Nanobody design against an Omnitrophota acylphosphatase

A phenylalanine ends the target chain, placing an aromatic ring beside a site of loops and helix. The target is an acylphosphatase, or possibly one domain of it, from an unclassified Candidatus Omnitrophota bacterium. All structures and binding effects described here are computed, and however plausible, none has been measured.

Target sequence: MISRIHLFYSGYVQGVGFRFTAERIALSLGLKGWVKNLRDGRVEVVAEGEKGLLEDFMQQIQKSFLGRYIRDVEVAWEEATGEFESFEIGF

Starting nanobody: QVQLVESGGGLVQAGDSLRLSCAASGRTDLIYLMGWFRQAPGKERERVASINVRRDRTDYADSVKGRFTISRDNAKRTLYLQMNTLKPEDTAVYYCAAGDFFDKQYWGQGTQVTVSS

Computed backbone of the complex, before any changes:
């Protein structure tokens, strides 16, 4: 069963290697989707995959060096679309 | 510090082709993402095309798929946008952009492209 998660990370999260780190973790877990910086200073992630792997993704982000820069994360579970072929980094 | 300088813009007729160039200088060894954006008067800046230079993966906005091609020359540290079959709605200031491993983003000053009917 495939699930979809929509994440918004707040804090000192831009300019610290967030997007590159998120891509590495997502690819290692076989997740598909994307990560990008928002103009308001947040980092936005959309990821699809097995629910347990999506939970692992969030845990690995939090336990990585990024965790010290994250003040808050908004988490939304959404209906998966299956639209993604890989995990991409965006602007 | 990375500097990006666009060139190749101009006034052309609908149906014409134009090639934009973006010369990158400075600490370009840490760049992993490059792309082209455009902004028409009164509109938000939109992504036109991007390339993940480490994985050699490209992505395009739907409005330009099949007409525009992003490419680069590593030896010259130059990014290109080949724009074919230009339409009046392609009129905009085109910006070169780059992202490094530290998530820092760099922008050029822009080059004007005007497509007349």
């Amino acid at each position: 069963m495939i699930s979809r998660i929509h994440l918004f990370y707040s804090g000192y999260v831009q300019g610290v290697g967030f997007r590159f780190t998120a891509e590495r973790i997502a690819l290692s877990l076989g997740l598909k989707g994307w990560v990008k910086n928002l103009r308001d200073g947040r980092v936005e992630v959309v990821a699809e995959g097995e629910k347990g792997l999506l939970e692992d993704f969030m845990q690995q982000i939090q336990k990585s060096f990024l965790g010290r820069y994250i003040r808050d994360v908004e988490v939304a579970w959404e209906e998966a679309t299956g639209e993604f072929e890989s995990f991409e980094i965006g602007f | 510090q990375v500097q990006l300088v666009e060139s190749g813009g101009g006034l052309v007729q609908a149906g014409d082709s134009l090639r934009l160039s973006c010369a990158a200088s400075g600490r370009t060894d840490l760049i992993y993402l490059m792309g082209w954006f455009r902004q028409a008067p009164g509109k938000e800046r939109e992504r036109v095309a991007s390339i993940n230079v480490r994985r050699d993966r490209t992505d395009y906005a739907d409005s330009v798929k099949g007409r525009f091609t992003i490419s680069r020359d590593n030896a010259k540290r130059t990014l290109y946008l080949q724009m074919n079959t230009l339409k009046p709605e392609d009129t905009a200031v085109y910006y070169c952009a780059a992202g490094d491993f530290f998530d820092k983003q760099y922008w050029g000053q822009g080059t004007q492209v005007t497509v007349s009917s």

Numbering runs sequentially along each chain and follows no antibody scheme. Every mutation is in the nanobody, and each design is compared with the working design, the best so far.

(1) Tyr32 to Asp in CDR1 is paired with Asp103 to Tyr in CDR3. Tyr32 rests on target Ile89, while Asp103 hydrogen-bonds to the target backbone from Gly17 to Arg19 and forms a salt bridge with Arg19. Predicted binding is weaker, and no reliable complex emerges. Losing either the nonpolar contact or the well-placed carboxylate could be responsible.

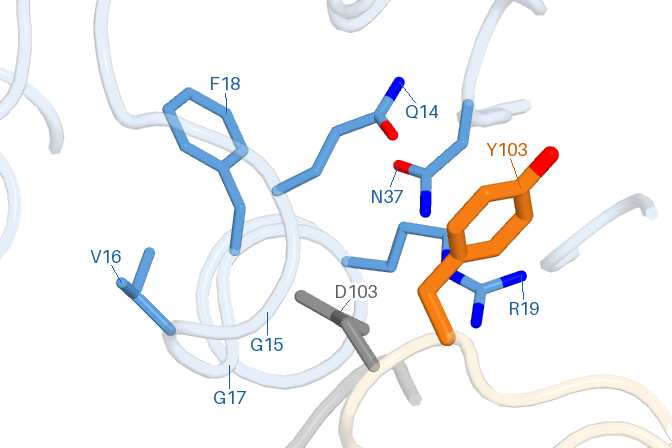
Asp103 to Tyr beside target Gln14 to Arg19 and Asn37, with the old side chain gray, the new one orange and target residues blue. In every panel, a dashed line is a polar contact in that particular model; the text goes by what most predictions agree on, which may be fewer bonds.

(2) Phe101 to Tyr alters a CDR3 ring lying against target Phe20. The mutation is predicted to be neutral. Tyrosine keeps the contact, and its hydroxyl finds no target partner.

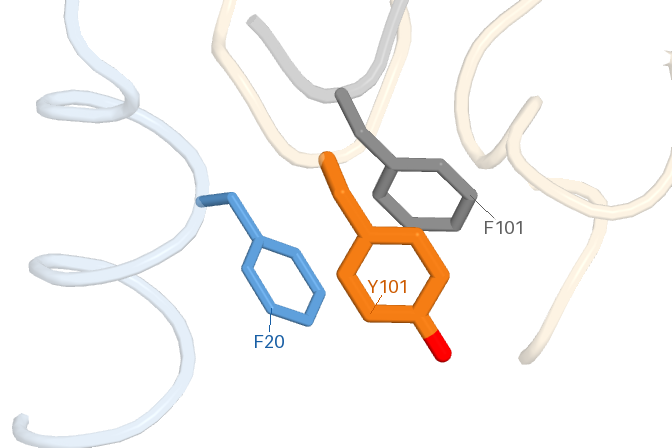
Phe101 to Tyr beside target Phe20.

(3) Phe101 to Leu puts an aliphatic side chain at the same contact. Predicted binding is essentially unchanged. Leucine also meets target Phe20, suggesting that nonpolar bulk suffices here.

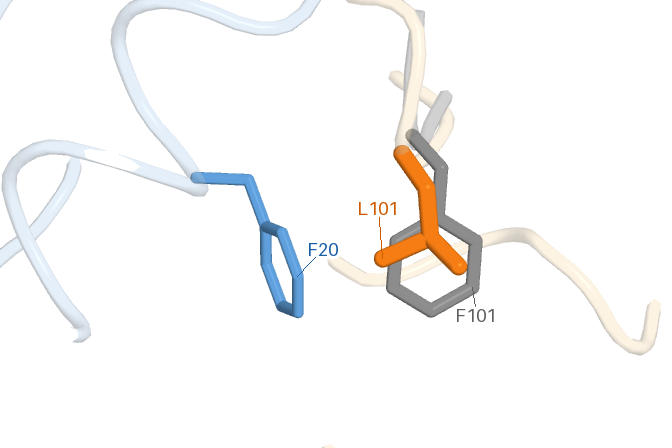
Phe101 to Leu beside target Phe20.

(4) Tyr32 to Leu is combined with Arg55 to Asp in CDR2. Tyr32 touches target Ile89; Arg55 pairs with target Glu23, lies on Leu27 and hydrogen-bonds to Ser86 and Phe87. The pair comes out far ahead in the prediction and becomes the working design. Leu32 meets target Phe20, and Asp55 has no stable partner. Binder Arg57 takes over the bonds to Glu23 and the Phe87 backbone, while Asp103 loses two backbone bonds. Better nonpolar packing or less crowding between arginines may help, but neither mutation is isolated.

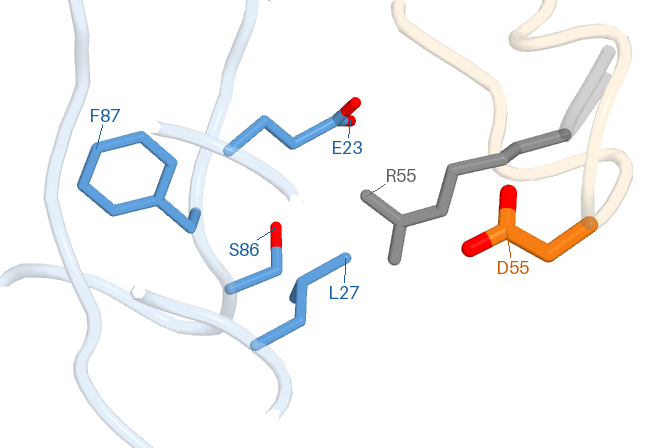
Arg55 to Asp near target Glu23, Leu27, Ser86 and Phe87.

(5) Gly99 to Val and Asp100 to Ile replace CDR3 residues that only graze target Phe91 and Phe20, respectively. The design is predicted to bind much worse and has no dependable pose. Two branched side chains may distort the loop.

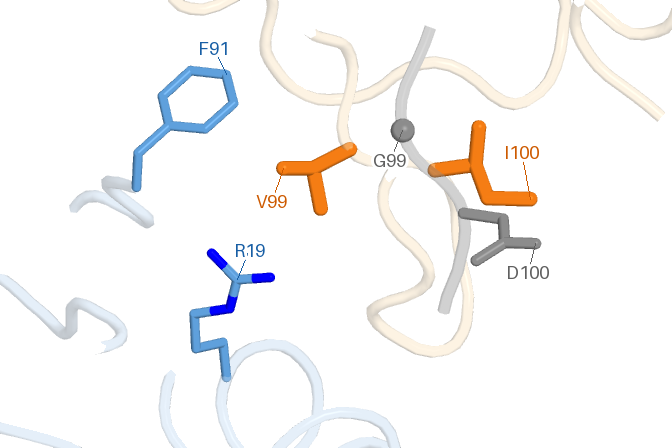
Gly99 to Val and Asp100 to Ile near target Arg19 and Phe91.

(6) Asn52 to Tyr replaces a CDR2 amide hydrogen-bonded to target Glu23. The mutation is predicted to be strongly deleterious. The placement of the nanobody becomes uncertain, perhaps because the lost bond goes uncompensated in this setting.

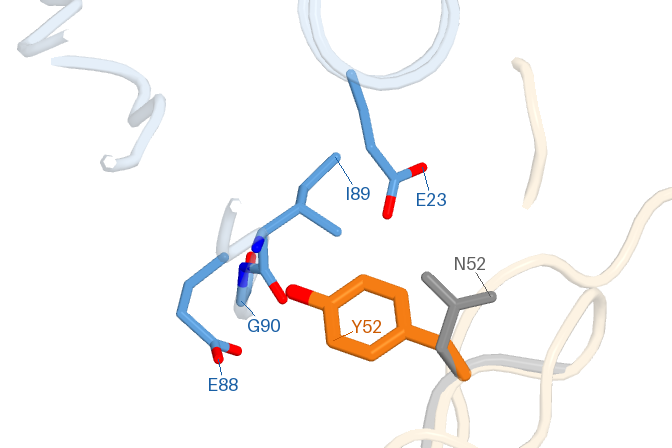
Asn52 to Tyr, overlaid on the earlier pose, near target Glu23, Glu88 and Ile89.

(7) Ala97 to Trp enlarges a CDR3 residue that contacts target Phe91. Predicted binding is much weaker, with no convincing complex. The indole may not fit the interface as currently arranged.

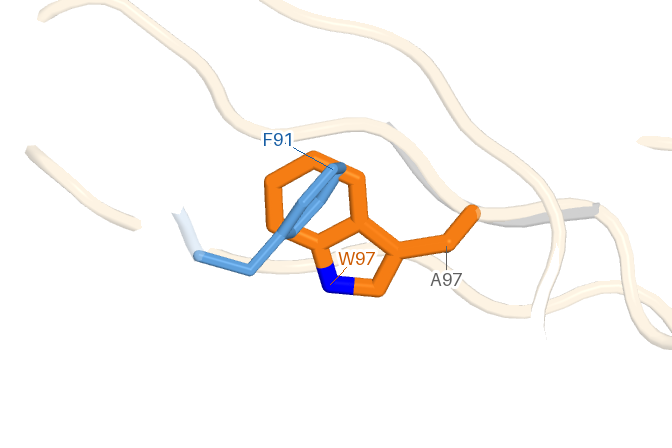
Ala97 to Trp, overlaid on the earlier pose, beside target Phe91.

(8) Gly99 to Asp adds a side chain where the binder only brushes target Phe91. It is predicted to be beneficial and is carried forward. Asp99 forms a salt bridge with target Arg19 and contacts Phe91, although binder Leu33 leaves Gly90. The new charge pair is the likely gain.

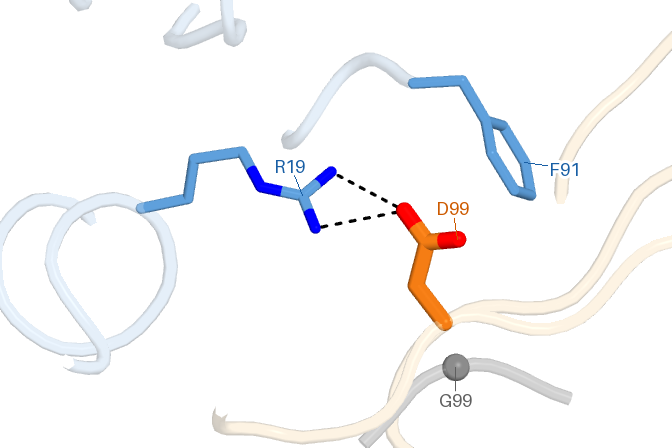
Gly99 to Asp beside target Arg19 and Phe91.

(9) Asp99 to Trp accompanies Phe101 to Asn. Asp99 holds target Arg19 and touches Phe91, and Phe101 covers Gly17 and Phe20. The design falls far behind in the prediction and lacks a reliable pose. It gives up both a charge pair and nonpolar cover, and either loss could matter.

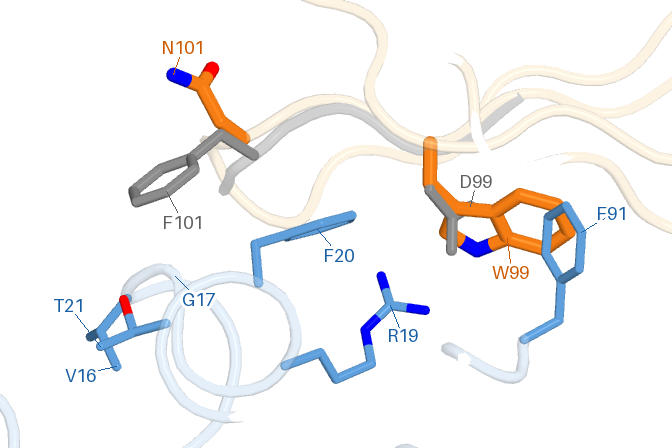
Asp99 to Trp and Phe101 to Asn, overlaid on the earlier pose, near target Gly17, Arg19, Phe20 and Phe91.

(10) Asn52 to Tyr again replaces the amide bonded to target Glu23, now with Asp99 present. Predicted binding is much weaker. Tyr52 lies on target Ile89 and bonds to its backbone, but binder Arg54 loses a salt bridge to Glu23 and Arg57 loses bonds to Ser86 and Phe87. These losses apparently outweigh the gain.

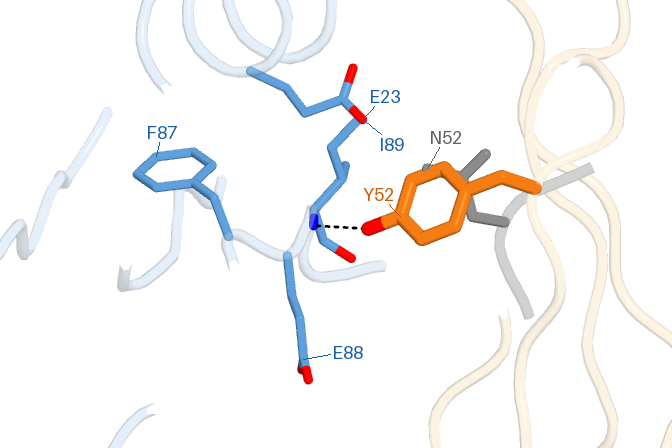
Asn52 to Tyr near target Glu23, Glu88 and Ile89.

(11) Asn52 to Arg swaps the same partner of target Glu23 for a positive charge. The design is predicted to bind much worse, and its pose is unresolved. Despite the complementary charge, another arginine may crowd binder Arg54 and Arg57.

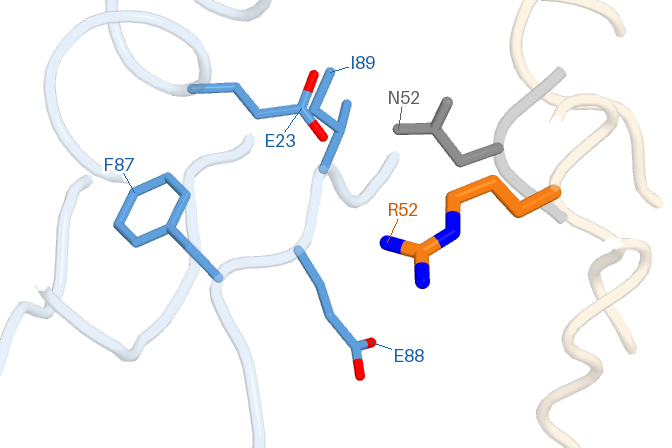
Asn52 to Arg near target Glu23, Glu88 and Ile89.

(12) Asn52 to Tyr and Ala97 to Trp are made together. Asn52 bonds to target Glu23, and Ala97 now barely reaches Phe91. The combination comes out ahead in the prediction and becomes the working design. Tyr52 rests on target Ile89 and hydrogen-bonds to its backbone and to Glu88. Trp97 and framework Arg47 meet target Phe91, while binder Ser50 leaves that ring and Asp99 moves from it to Phe20. Each mutation fares badly alone, although Trp97 is tested alone only without Asp99. A joint repacking around the target's tail may accommodate both rings.

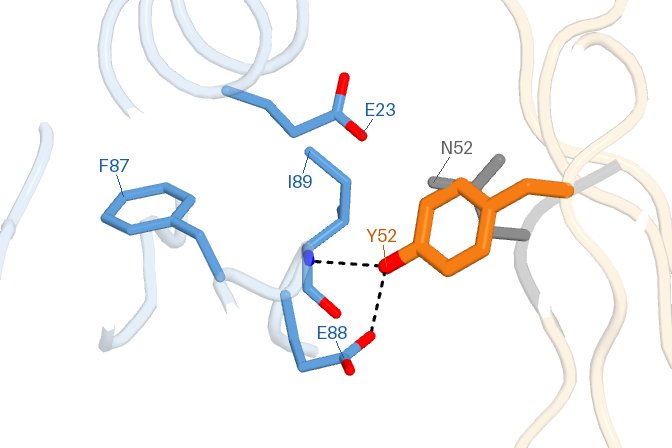
Asn52 to Tyr near target Glu23, Phe87, Glu88 and Ile89.

(13) Asp99 to Asn removes the charge from a residue that pairs with target Arg19 and touches Phe20. The mutation is predicted to be strongly deleterious. Asn99 keeps only a hydrogen bond to Arg19. Because the side chains are similar in size, the charge itself probably matters.

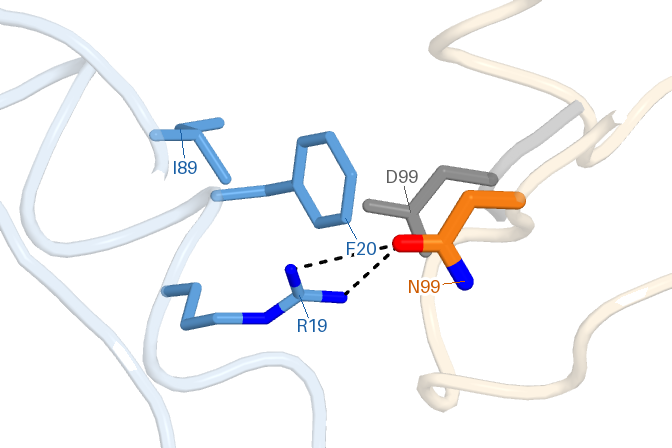
Asp99 to Asn near target Arg19, Phe20 and Ile89.

(14) Arg57 to Ile is combined with Phe101 to Thr. Arg57 forms a salt bridge with target Glu23, and Phe101 lies over Gly17 and Phe20. Predicted binding drops sharply, leaving no trustworthy pose. Isoleucine cannot pair with an acid and threonine offers little nonpolar surface, so both may contribute.

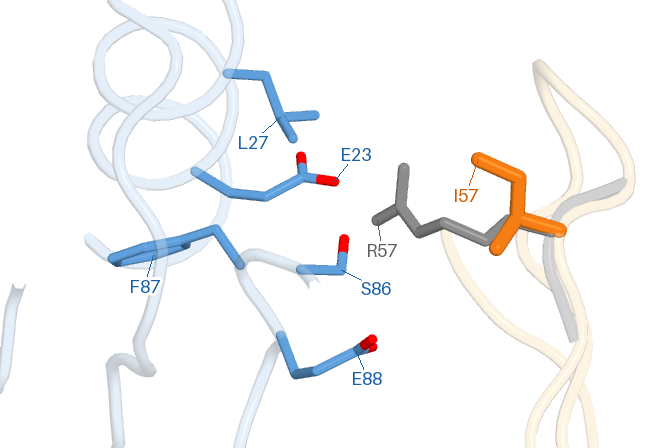
Arg57 to Ile, overlaid on the earlier pose, near target Glu23, Leu27 and Ser86 to Glu88.

(15) Asp100 to Asn joins Phe101 to Tyr. Asp100 skims target Arg19 and Phe20, while Phe101 contacts Gly17 and Phe20. The design is predicted to bind worse. Both new residues keep these contacts, though binder Asp99 leaves Phe20. The contacts explain little; the neutral result for Tyr101 in design 2 points tentatively to the lost charge near Arg19.

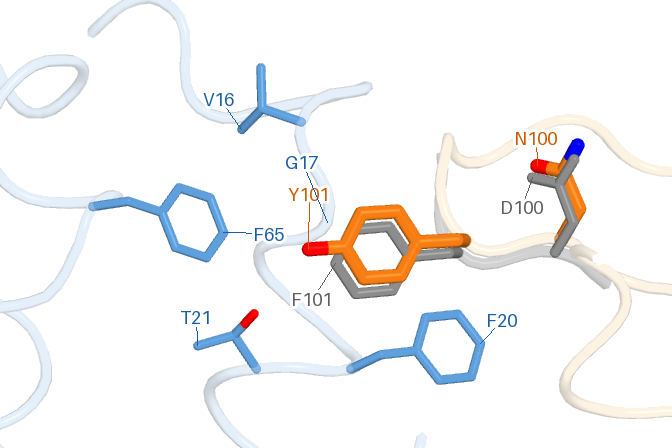
Asp100 to Asn and Phe101 to Tyr near target Gly17, Phe20 and Phe65.

(16) Tyr52 to Gly removes the side chain engaging target Glu88 and Ile89. The design comes out far behind in the prediction. Gly52 makes no lasting contact. Binder Arg57 gains a contact with target Leu27 and Phe101 a backbone bond with Gly17, but these apparently cannot replace the tyrosine.

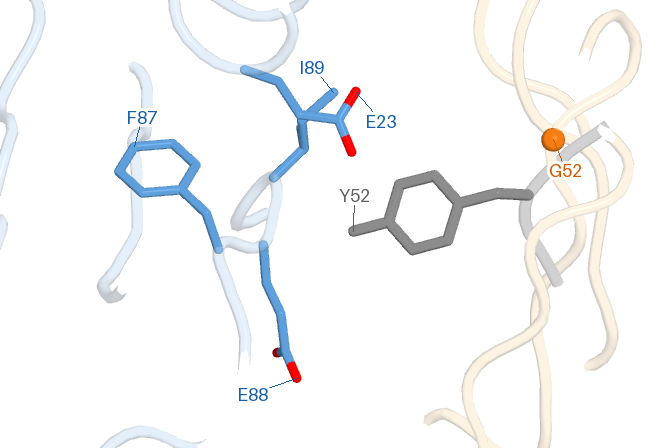
Tyr52 to Gly near target Phe87, Glu88 and Ile89.

(17) Leu33 to Gln in CDR1 is paired with Arg57 to Gly. Leu33 touches target Phe20 and Ile89, and Arg57 pairs with Glu23. Predicted binding is much weaker. Gln33 makes only glancing contacts and Gly57 no steady ones, while binder Tyr52, Asp99 and Phe102 each lose a contact. The interface seems to loosen broadly, and the two effects cannot be separated.

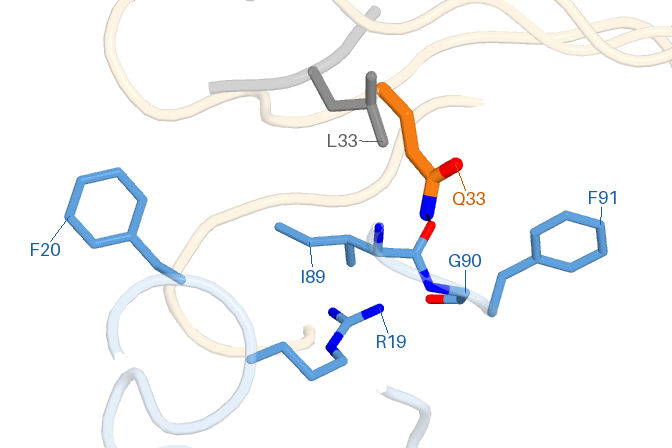
Leu33 to Gln near target Arg19, Phe20, Ile89 and Phe91.

(18) Phe101 to Gly and Phe102 to Trp alter adjacent CDR3 rings, the first on target Gly17 and Phe20, the second on Gly15 and Val16. The pair is predicted to be strongly deleterious, and no reliable complex forms. Glycine may leave Phe20 uncovered, or tryptophan may be too large.

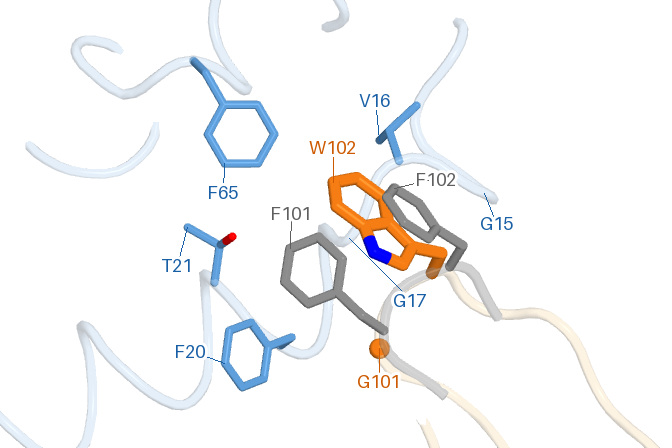
Phe101 to Gly and Phe102 to Trp near target Gly15 to Gly17 and Phe20.

(19) Tyr52 to Phe accompanies Asp100 to Lys. Tyr52 bonds to target Glu88 and Ile89, while Asp100 lightly touches Arg19 and Phe20. The design is predicted to bind much worse, with an uncertain pose. The missing hydroxyl and a positive charge near Arg19 are both plausible causes.

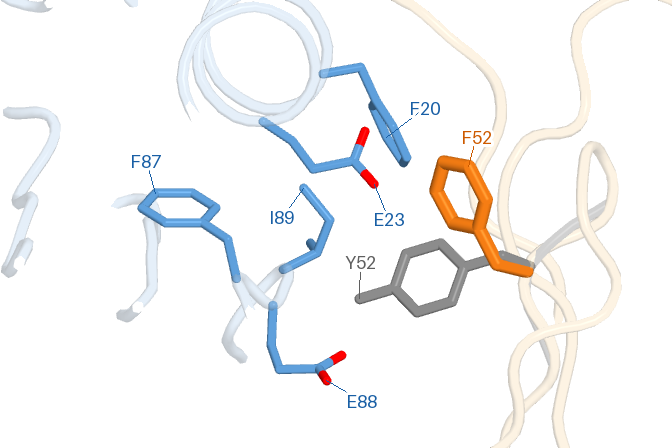
Tyr52 to Phe, overlaid on the earlier pose, near target Glu23, Glu88 and Ile89.

Design 12 is the best overall, carrying Tyr32 to Leu, Asn52 to Tyr, Arg55 to Asp, Ala97 to Trp and Gly99 to Asp. Its interface is modelled with confidence, and its predicted binding is far stronger than that of the starting nanobody.

Final sequence: QVQLVESGGGLVQAGDSLRLSCAASGRTDLILLMGWFRQAPGKERERVASIYVRDDRTDYADSVKGRFTISRDNAKRTLYLQMNTLKPEDTAVYYCWADDFFDKQYWGQGTQVTVSS

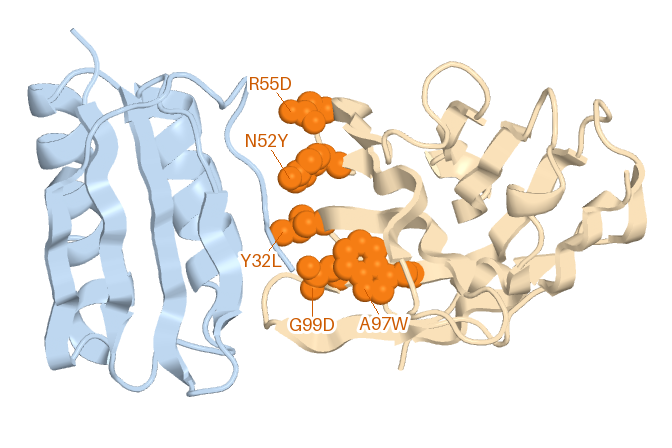
The final complex, with the target pale blue, the binder pale orange and side chains that differ from the start as orange spheres.

The predictions favor nonpolar cover for the target's two main rings, flanked by complementary charges. Target Phe91 is met by binder Phe37, Arg47 and Trp97. Target Phe20 takes Leu32, Leu33 and a sizeable hydrophobic residue at 101, while Phe102 covers Gly15 and Val16. Target Arg19 favors aspartates at binder positions 99 and 103, and Glu23 pairs with Arg57. Tyrosine at 52 suits target Glu88 and Ile89, but is favored only alongside Trp97.

The predictions disfavor neutralizing Asp99, placing arginine or glycine at 52, and introducing Tyr52 or Trp97 alone. On the weaker evidence of paired mutations, they also disfavor small or polar residues at 101, a polar residue at 33, and the loss of Arg57, Asp100 or Asp103.